# Minibinder mutations against transcription elongation factor GreA

This site on the Bacillales transcription elongation factor GreA mixes aliphatic, aromatic and proline side chains with several carboxylates. The chemical problem for a binder is to cover the nonpolar surface while leaving the neighbouring acids either paired or solvated. Nothing here has been assayed: the structures and all effects on binding are predictions from a model.

Target sequence: MANKEDEIILTPEGYAQLDEELKELKTVKRKELAERLKVAISYGDLKENSEYHSAKDDQAFMETRIKQLENMMKYARVVSADSLDVTSVSVGSLVVLNDIEFSEKVEYRIVSPAEADVDQNKISYESPLGKELLGKKSGSVIKVDAPAGVIEYELLEIRLA

Starting binder, 82 residues: MTEEERERRARVAIIADYVLARLGPEEIDLPAARAELEEALAQPDEAEFRRRAAPLLERLYAVEKDPILLRELEGALREVRQ

Here is the predicted structure of the unmutated complex.
């Protein structure tokens, strides 16, 4: 059962990436780890078996990741650019910012961590700048901590990419 | 050295040190980059400081992936190219 309060908003590309990762983990990686464990166990002496312990650690990490992905996909809502609400910043939004100190415009698309790519101006909603932008409206001043001080942006526009 | 020059050097050093602390050897030759920063900061002449700092900052900019750090490096580059 999905409801609006539990939704995780993804781009179509982000959903596809997470779905592919989940499939890979459940079909290929899970089988590979099960075989690694089977082989390690067959050699005995589990207390001193570094491959056994390494495989167990990898298995725990993988099963945790699978649960995270299943939860995200269970509550995922995939948005297209045409359906985005331009009154406030959300996942999938294209934002136009004025860097106040430099008096320059920069543009970013707000995406999931899995989709982040600075070379394509895609920033994660979990990044320092992305977190500050979520929920903001045009005209807001966005402040981000940086090594040499606070960077201030003015949110000029929210667009449907 | 003027107060403006001292502040410029401090900002450049803070940014470069922070970026270098986060990069790995596969992205840049860390000992050489740190030595370049030290040599630039040691210059008594401001024009020579700028001349030595700019290439280092450009190389950091080329490999950095964090948009906030890229923005900080751009600011540092503007400081040394004035």

In the starting design, binder helix 4 supplies most of the interface, joined by the loop before it and by helix 1. All mutations are in the binder. Each mutant is made from, and compared with, the working design, meaning the best design so far.

Mutant 1. R71E is predicted to be strongly deleterious. Binder Arg71, in helix 4, forms salt bridges with target Asp99 and Glu101 and lies against target Phe102 and Ile151. With glutamate there, the model finds no reliable binding arrangement, plausibly because a negative charge now faces the acids that arginine pairs with.

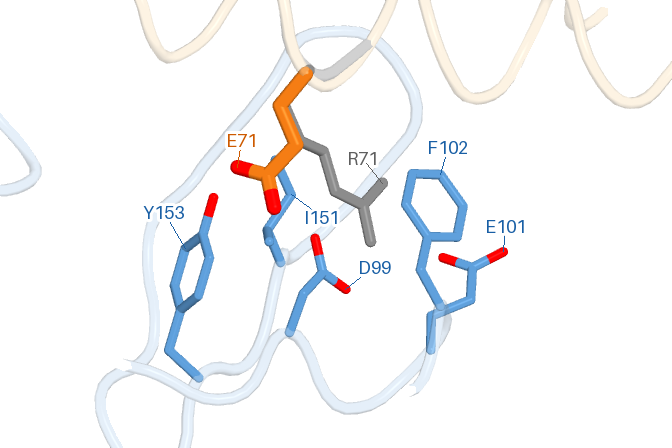
R71E is overlaid on the working design's pose near target Asp99, Glu101 and Phe102, with the old side chain gray, the new one orange and target residues blue. Dashes in these pictures mark polar contacts in a single prediction; the text counts only contacts that most of the models share.

Mutant 2. Y18F gives a large predicted loss. Binder Tyr18, in helix 1, rests on target Pro147. Phenylalanine keeps the ring and lacks only the hydroxyl, yet the binder's placement becomes uncertain. The proline contact does not explain this sensitivity.

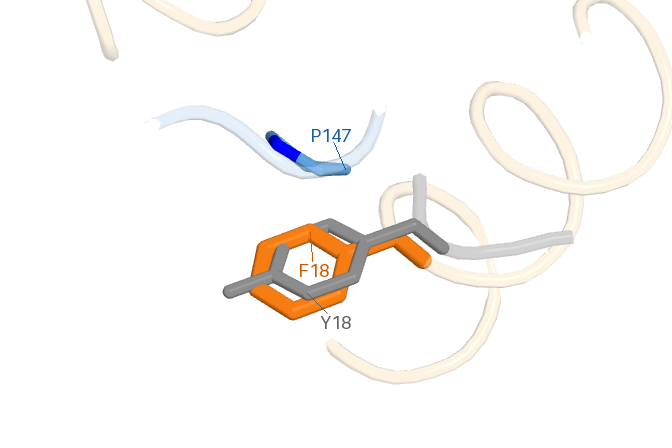
Y18F is shown beside target Pro147.

Mutant 3. L70W is predicted to be deleterious. Binder Leu70, in helix 4, makes a nonpolar contact with target Val118, and the mutant has no well-defined docking. The bulky indole may be hard to accommodate there.

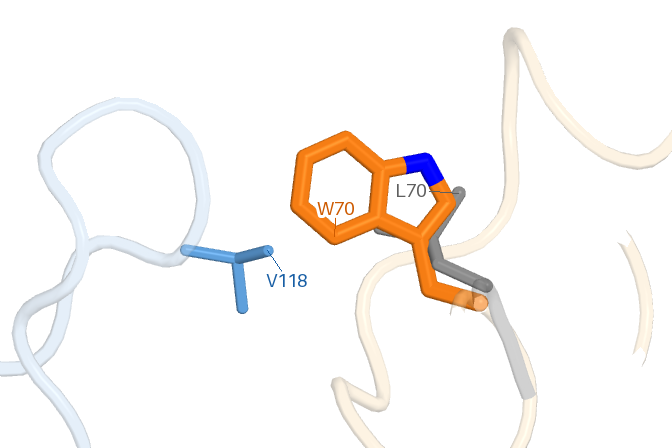
L70W is shown beside target Val118.

Mutant 4. R71M brings a large predicted loss. Methionine could in principle replace the packing of binder Arg71 on target Phe102 and Ile151, but it cannot form salt bridges with Asp99 and Glu101, and no dependable complex emerges. Together with R71E, this suggests that the position needs a positive charge, and that merely avoiding repulsion is insufficient.

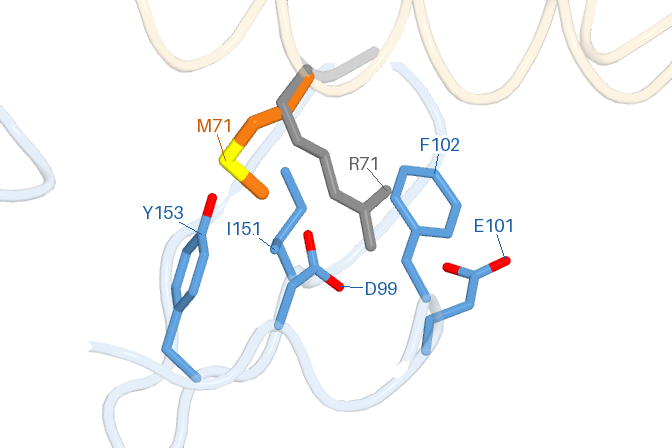
R71M is overlaid on the working design's pose near target Asp99, Glu101, Phe102 and Ile151.

Mutant 5. I15F is predicted to be strongly deleterious. Binder Ile15, in helix 1, touches Ala148 in a target loop, whereas the mutant cannot be placed with confidence. There may be too little room against this loop for an aromatic ring.

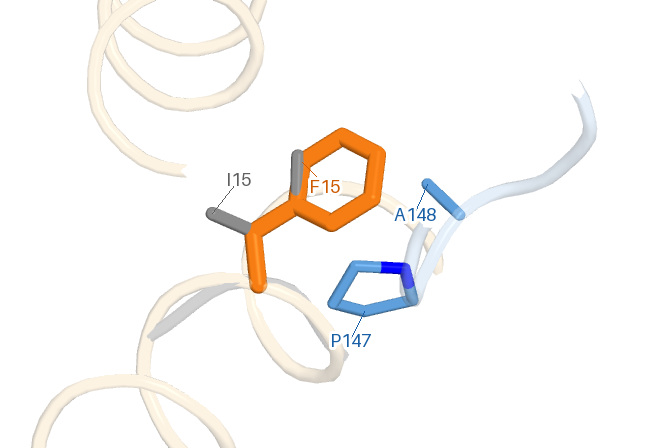
I15F is overlaid on the working design's pose beside target Pro147 and Ala148.

Mutant 6. R71Q and R78Q together produce a large predicted loss. Both helix 4 arginines lie against target Phe102, with Arg71 pairing with target Asp99 and Glu101, and Arg78 with target Glu104. Glutamine can form hydrogen bonds but has no charge, and the binding mode becomes unclear. Lost ion pairs are a likely cause, though the share due to R78Q cannot be separated out.

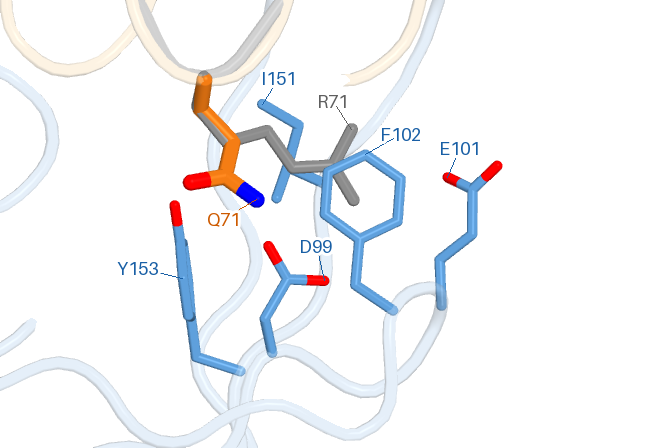
R71Q is overlaid on the working design's pose near target Asp99, Glu101 and Phe102.

Mutant 7. K65R is predicted to be beneficial, and this mutant becomes the working design. Binder Lys65, in the loop before helix 4, contacts target Val118 and forms a salt bridge with Asp119, while arginine only grazes both. Elsewhere, binder Ile68 gains a contact with target Tyr153, and binder Pro67 loses its contact with Val118. The gain may come from a small resettling of helix 4, since the contacts of Arg65 itself do not account for it.

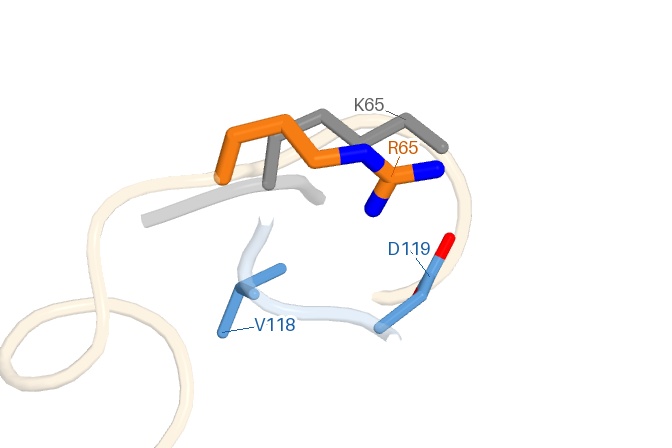
K65R is shown with target Val118 and Asp119.

Mutant 8. For I14G, the predicted loss is large. Binder Ile14, in helix 1, sits against target Pro147, and without its side chain the model settles on no clear complex. Glycine removes nonpolar surface and tends to destabilize helices, and either effect could contribute.

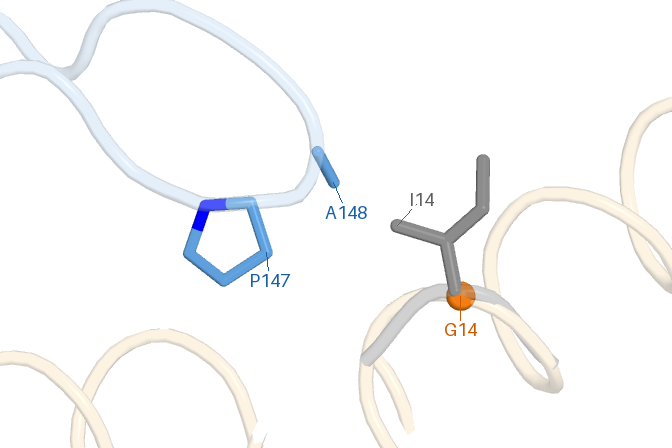
I14G is overlaid on the working design's pose beside target Pro147 and Ala148.

Mutant 9. I15V with P67V yields a predicted gain, and both mutations are carried forward. In helix 1, the shorter Val15 only brushes target Ala148, which isoleucine packs against. In helix 4, Val67 keeps proline's contacts with target Tyr108 and Ile123 and adds Val118 and Leu129, while binder Ile68 loses a contact with target Ala146. Fuller coverage of the hydrophobic patch by Val67 is a reasonable explanation, but neither mutation is tested alone.

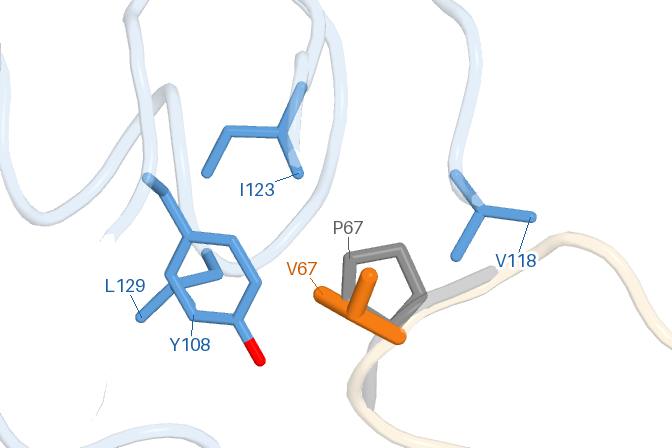
P67V is shown among target Tyr108, Val118, Ile123 and Leu129.

Mutant 10. I68Q is predicted to be highly deleterious. Binder Ile68, in helix 4, nestles among target Leu129, Val144, Ile151 and Tyr153. The glutamine mutant has no trustworthy placement, probably because a polar amide gives up water on entering this largely nonpolar pocket and gets little in return.

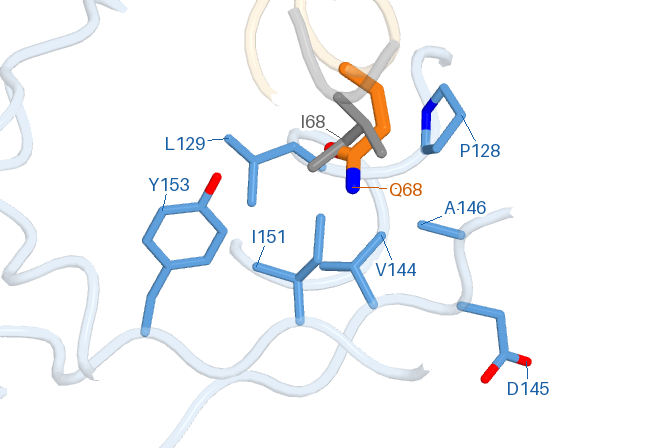
I68Q is overlaid on the working design's pose among target Leu129, Val144, Ile151 and Tyr153.

Mutant 11. R65L gives a predicted gain and is kept. In the working design as modelled after mutant 9, binder Arg65 lies against target Val118 and forms a salt bridge with Asp119. Leucine gives up the bridge and scarcely reaches Val118, and binder Val67 loses its contact with target Leu129. This ion pair therefore appears dispensable, although the contacts do not show why leucine is preferred.

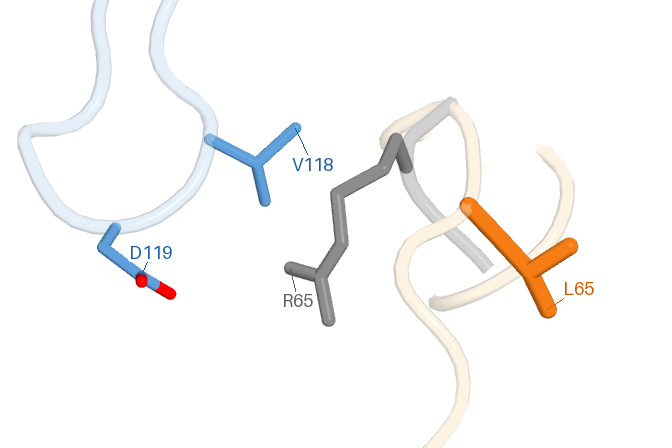
R65L is shown with target Val118 and Asp119.

Mutant 12. A large predicted loss follows from I68A. Alanine is nonpolar and suits a helix, but it lacks the reach of binder Ile68 toward target Leu129, Val144, Ile151 and Tyr153, and the docking becomes unreliable. Read alongside I68Q, this suggests that the pocket needs both bulk and hydrophobicity.

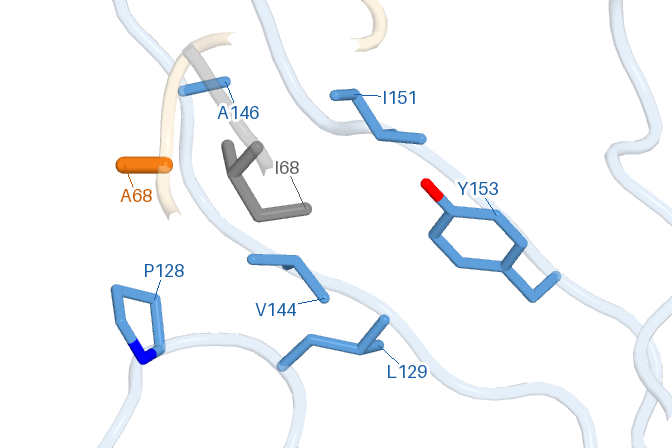
I68A is overlaid on the working design's pose among target Leu129, Val144, Ile151 and Tyr153.

Mutant 13. D66M is predicted to be strongly deleterious. Binder Asp66, the loop residue just before helix 4, touches target Pro128, and the mutant has no convincing bound arrangement. Aspartate in such a position often caps a helix by accepting backbone hydrogen bonds, so the loss may reflect the binder's own structure.

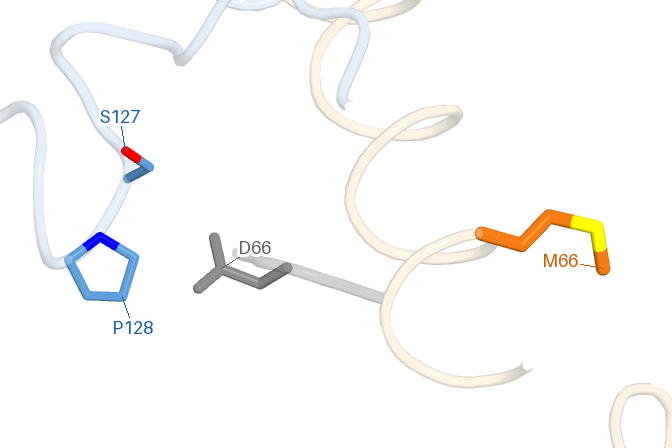
D66M is overlaid on the working design's pose beside target Ser127 and Pro128.

Mutant 14. Y18E causes a large predicted loss. Glutamate still touches target Pro147, as tyrosine does, but binder Arg11 loses a salt bridge with target Glu101 and binder Asp66 loses its contact with target Pro128. Given Y18F as well, the whole phenol side chain may help to position the binder.

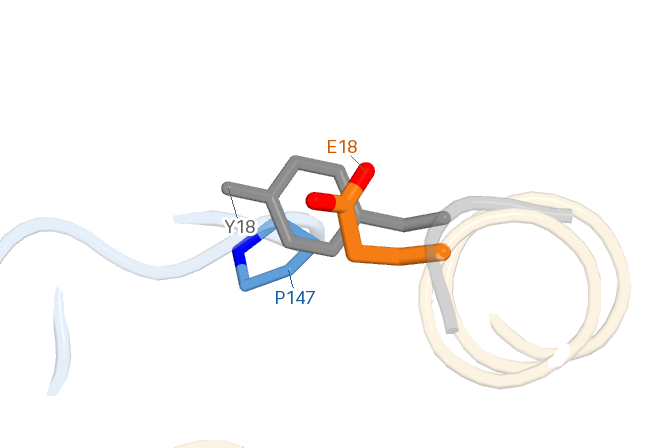
Y18E is shown beside target Pro147.

Mutant 15. V67M combined with L70E is predicted to be highly deleterious. Binder Val67 fits against target Tyr108, Val118 and Ile123, while binder Leu70 now only skims Val118. The mutant's position on the target is uncertain. Methionine may be too long for the patch, or glutamate unwelcome beside it, and the two effects cannot be distinguished.

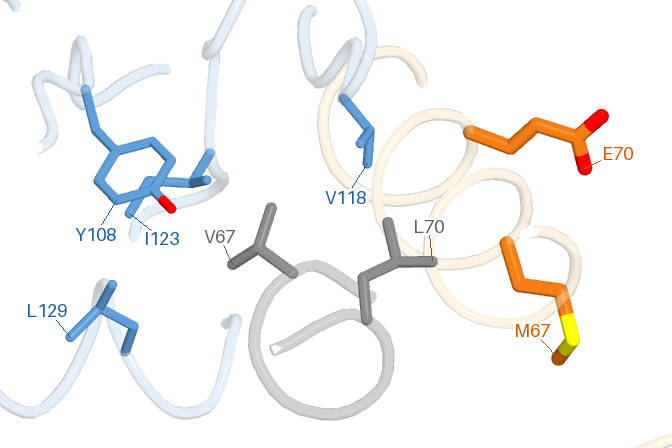
V67M and L70E are overlaid on the working design's pose near target Tyr108, Val118, Ile123 and Leu129.

Mutant 16. D66V leads to a large predicted loss. Valine might be expected to suit target Pro128, which binder Asp66 touches, yet the model gives no reliable complex. Neither valine nor methionine can cap a helix through its side chain, which fits a structural role for aspartate without proving it.

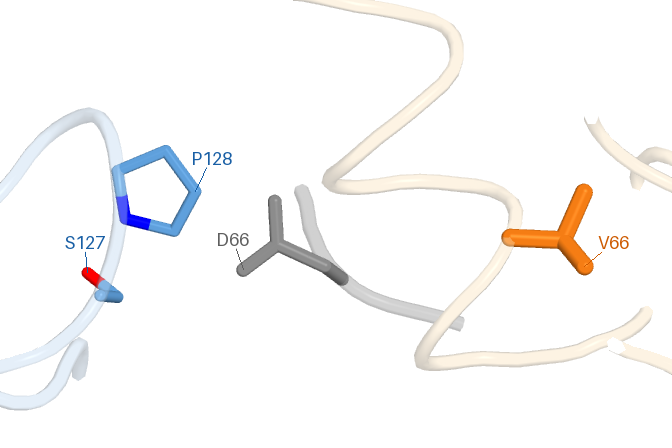
D66V is overlaid on the working design's pose beside target Ser127 and Pro128.

Mutant 17. L65I is predicted to be strongly deleterious. Both side chains make only glancing contact with target Val118, so the contacts do not explain the difference. Isoleucine branches closer to the backbone than lysine, arginine or leucine, which may disfavor the shape of this binder loop.

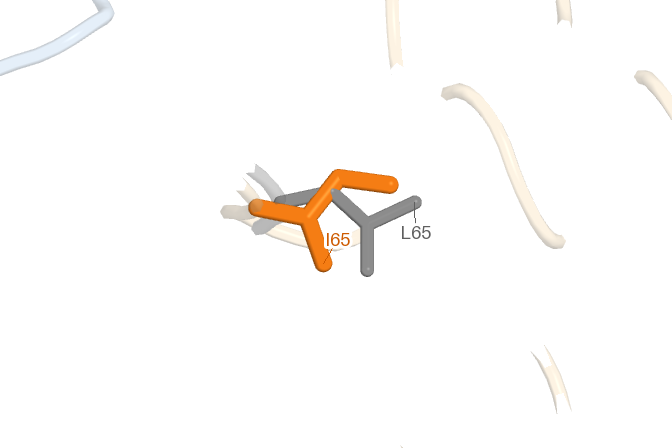
L65I is shown with no target residue close enough to be drawn.

The best design overall is mutant 11, which carries I15V, K65L and P67V relative to the start. Its predicted gain over the starting design is large, and its interface is modelled with confidence.

Final sequence: MTEEERERRARVAIVADYVLARLGPEEIDLPAARAELEEALAQPDEAEFRRRAAPLLERLYAVELDVILLRELEGALREVRQ

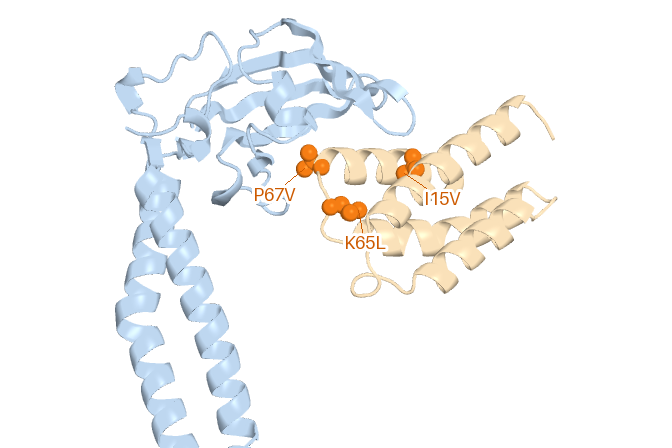
The whole final complex is shown with the target pale blue, the binder pale orange and the side chains that differ from the start as orange spheres.

Against this site, the predictions favor a helix that pairs nonpolar packing with positive charge. Binder position 68 calls for a bulky aliphatic side chain among target Leu129, Val144, Ile151 and Tyr153, and position 71 for arginine facing target Asp99 and Glu101. Valine at 67, favored in combination with Val15, covers target Tyr108, Val118 and Ile123. Binder Arg78 pairs with target Glu104, and binder Glu72 hydrogen bonds to the backbone of target Ala148, though neither contribution is isolated.

Around that helix, the predictions favor binder Ile14 and Tyr18 against target Pro147, aspartate at 66, and leucine at 65, where no salt bridge seems necessary. They argue against removing or reversing the charge at 71, a small or polar residue at 68, glycine at 14, and phenylalanine or glutamate at 18. They also disfavor large aromatics at 15 or 70, nonpolar replacements at 66, and isoleucine at 65.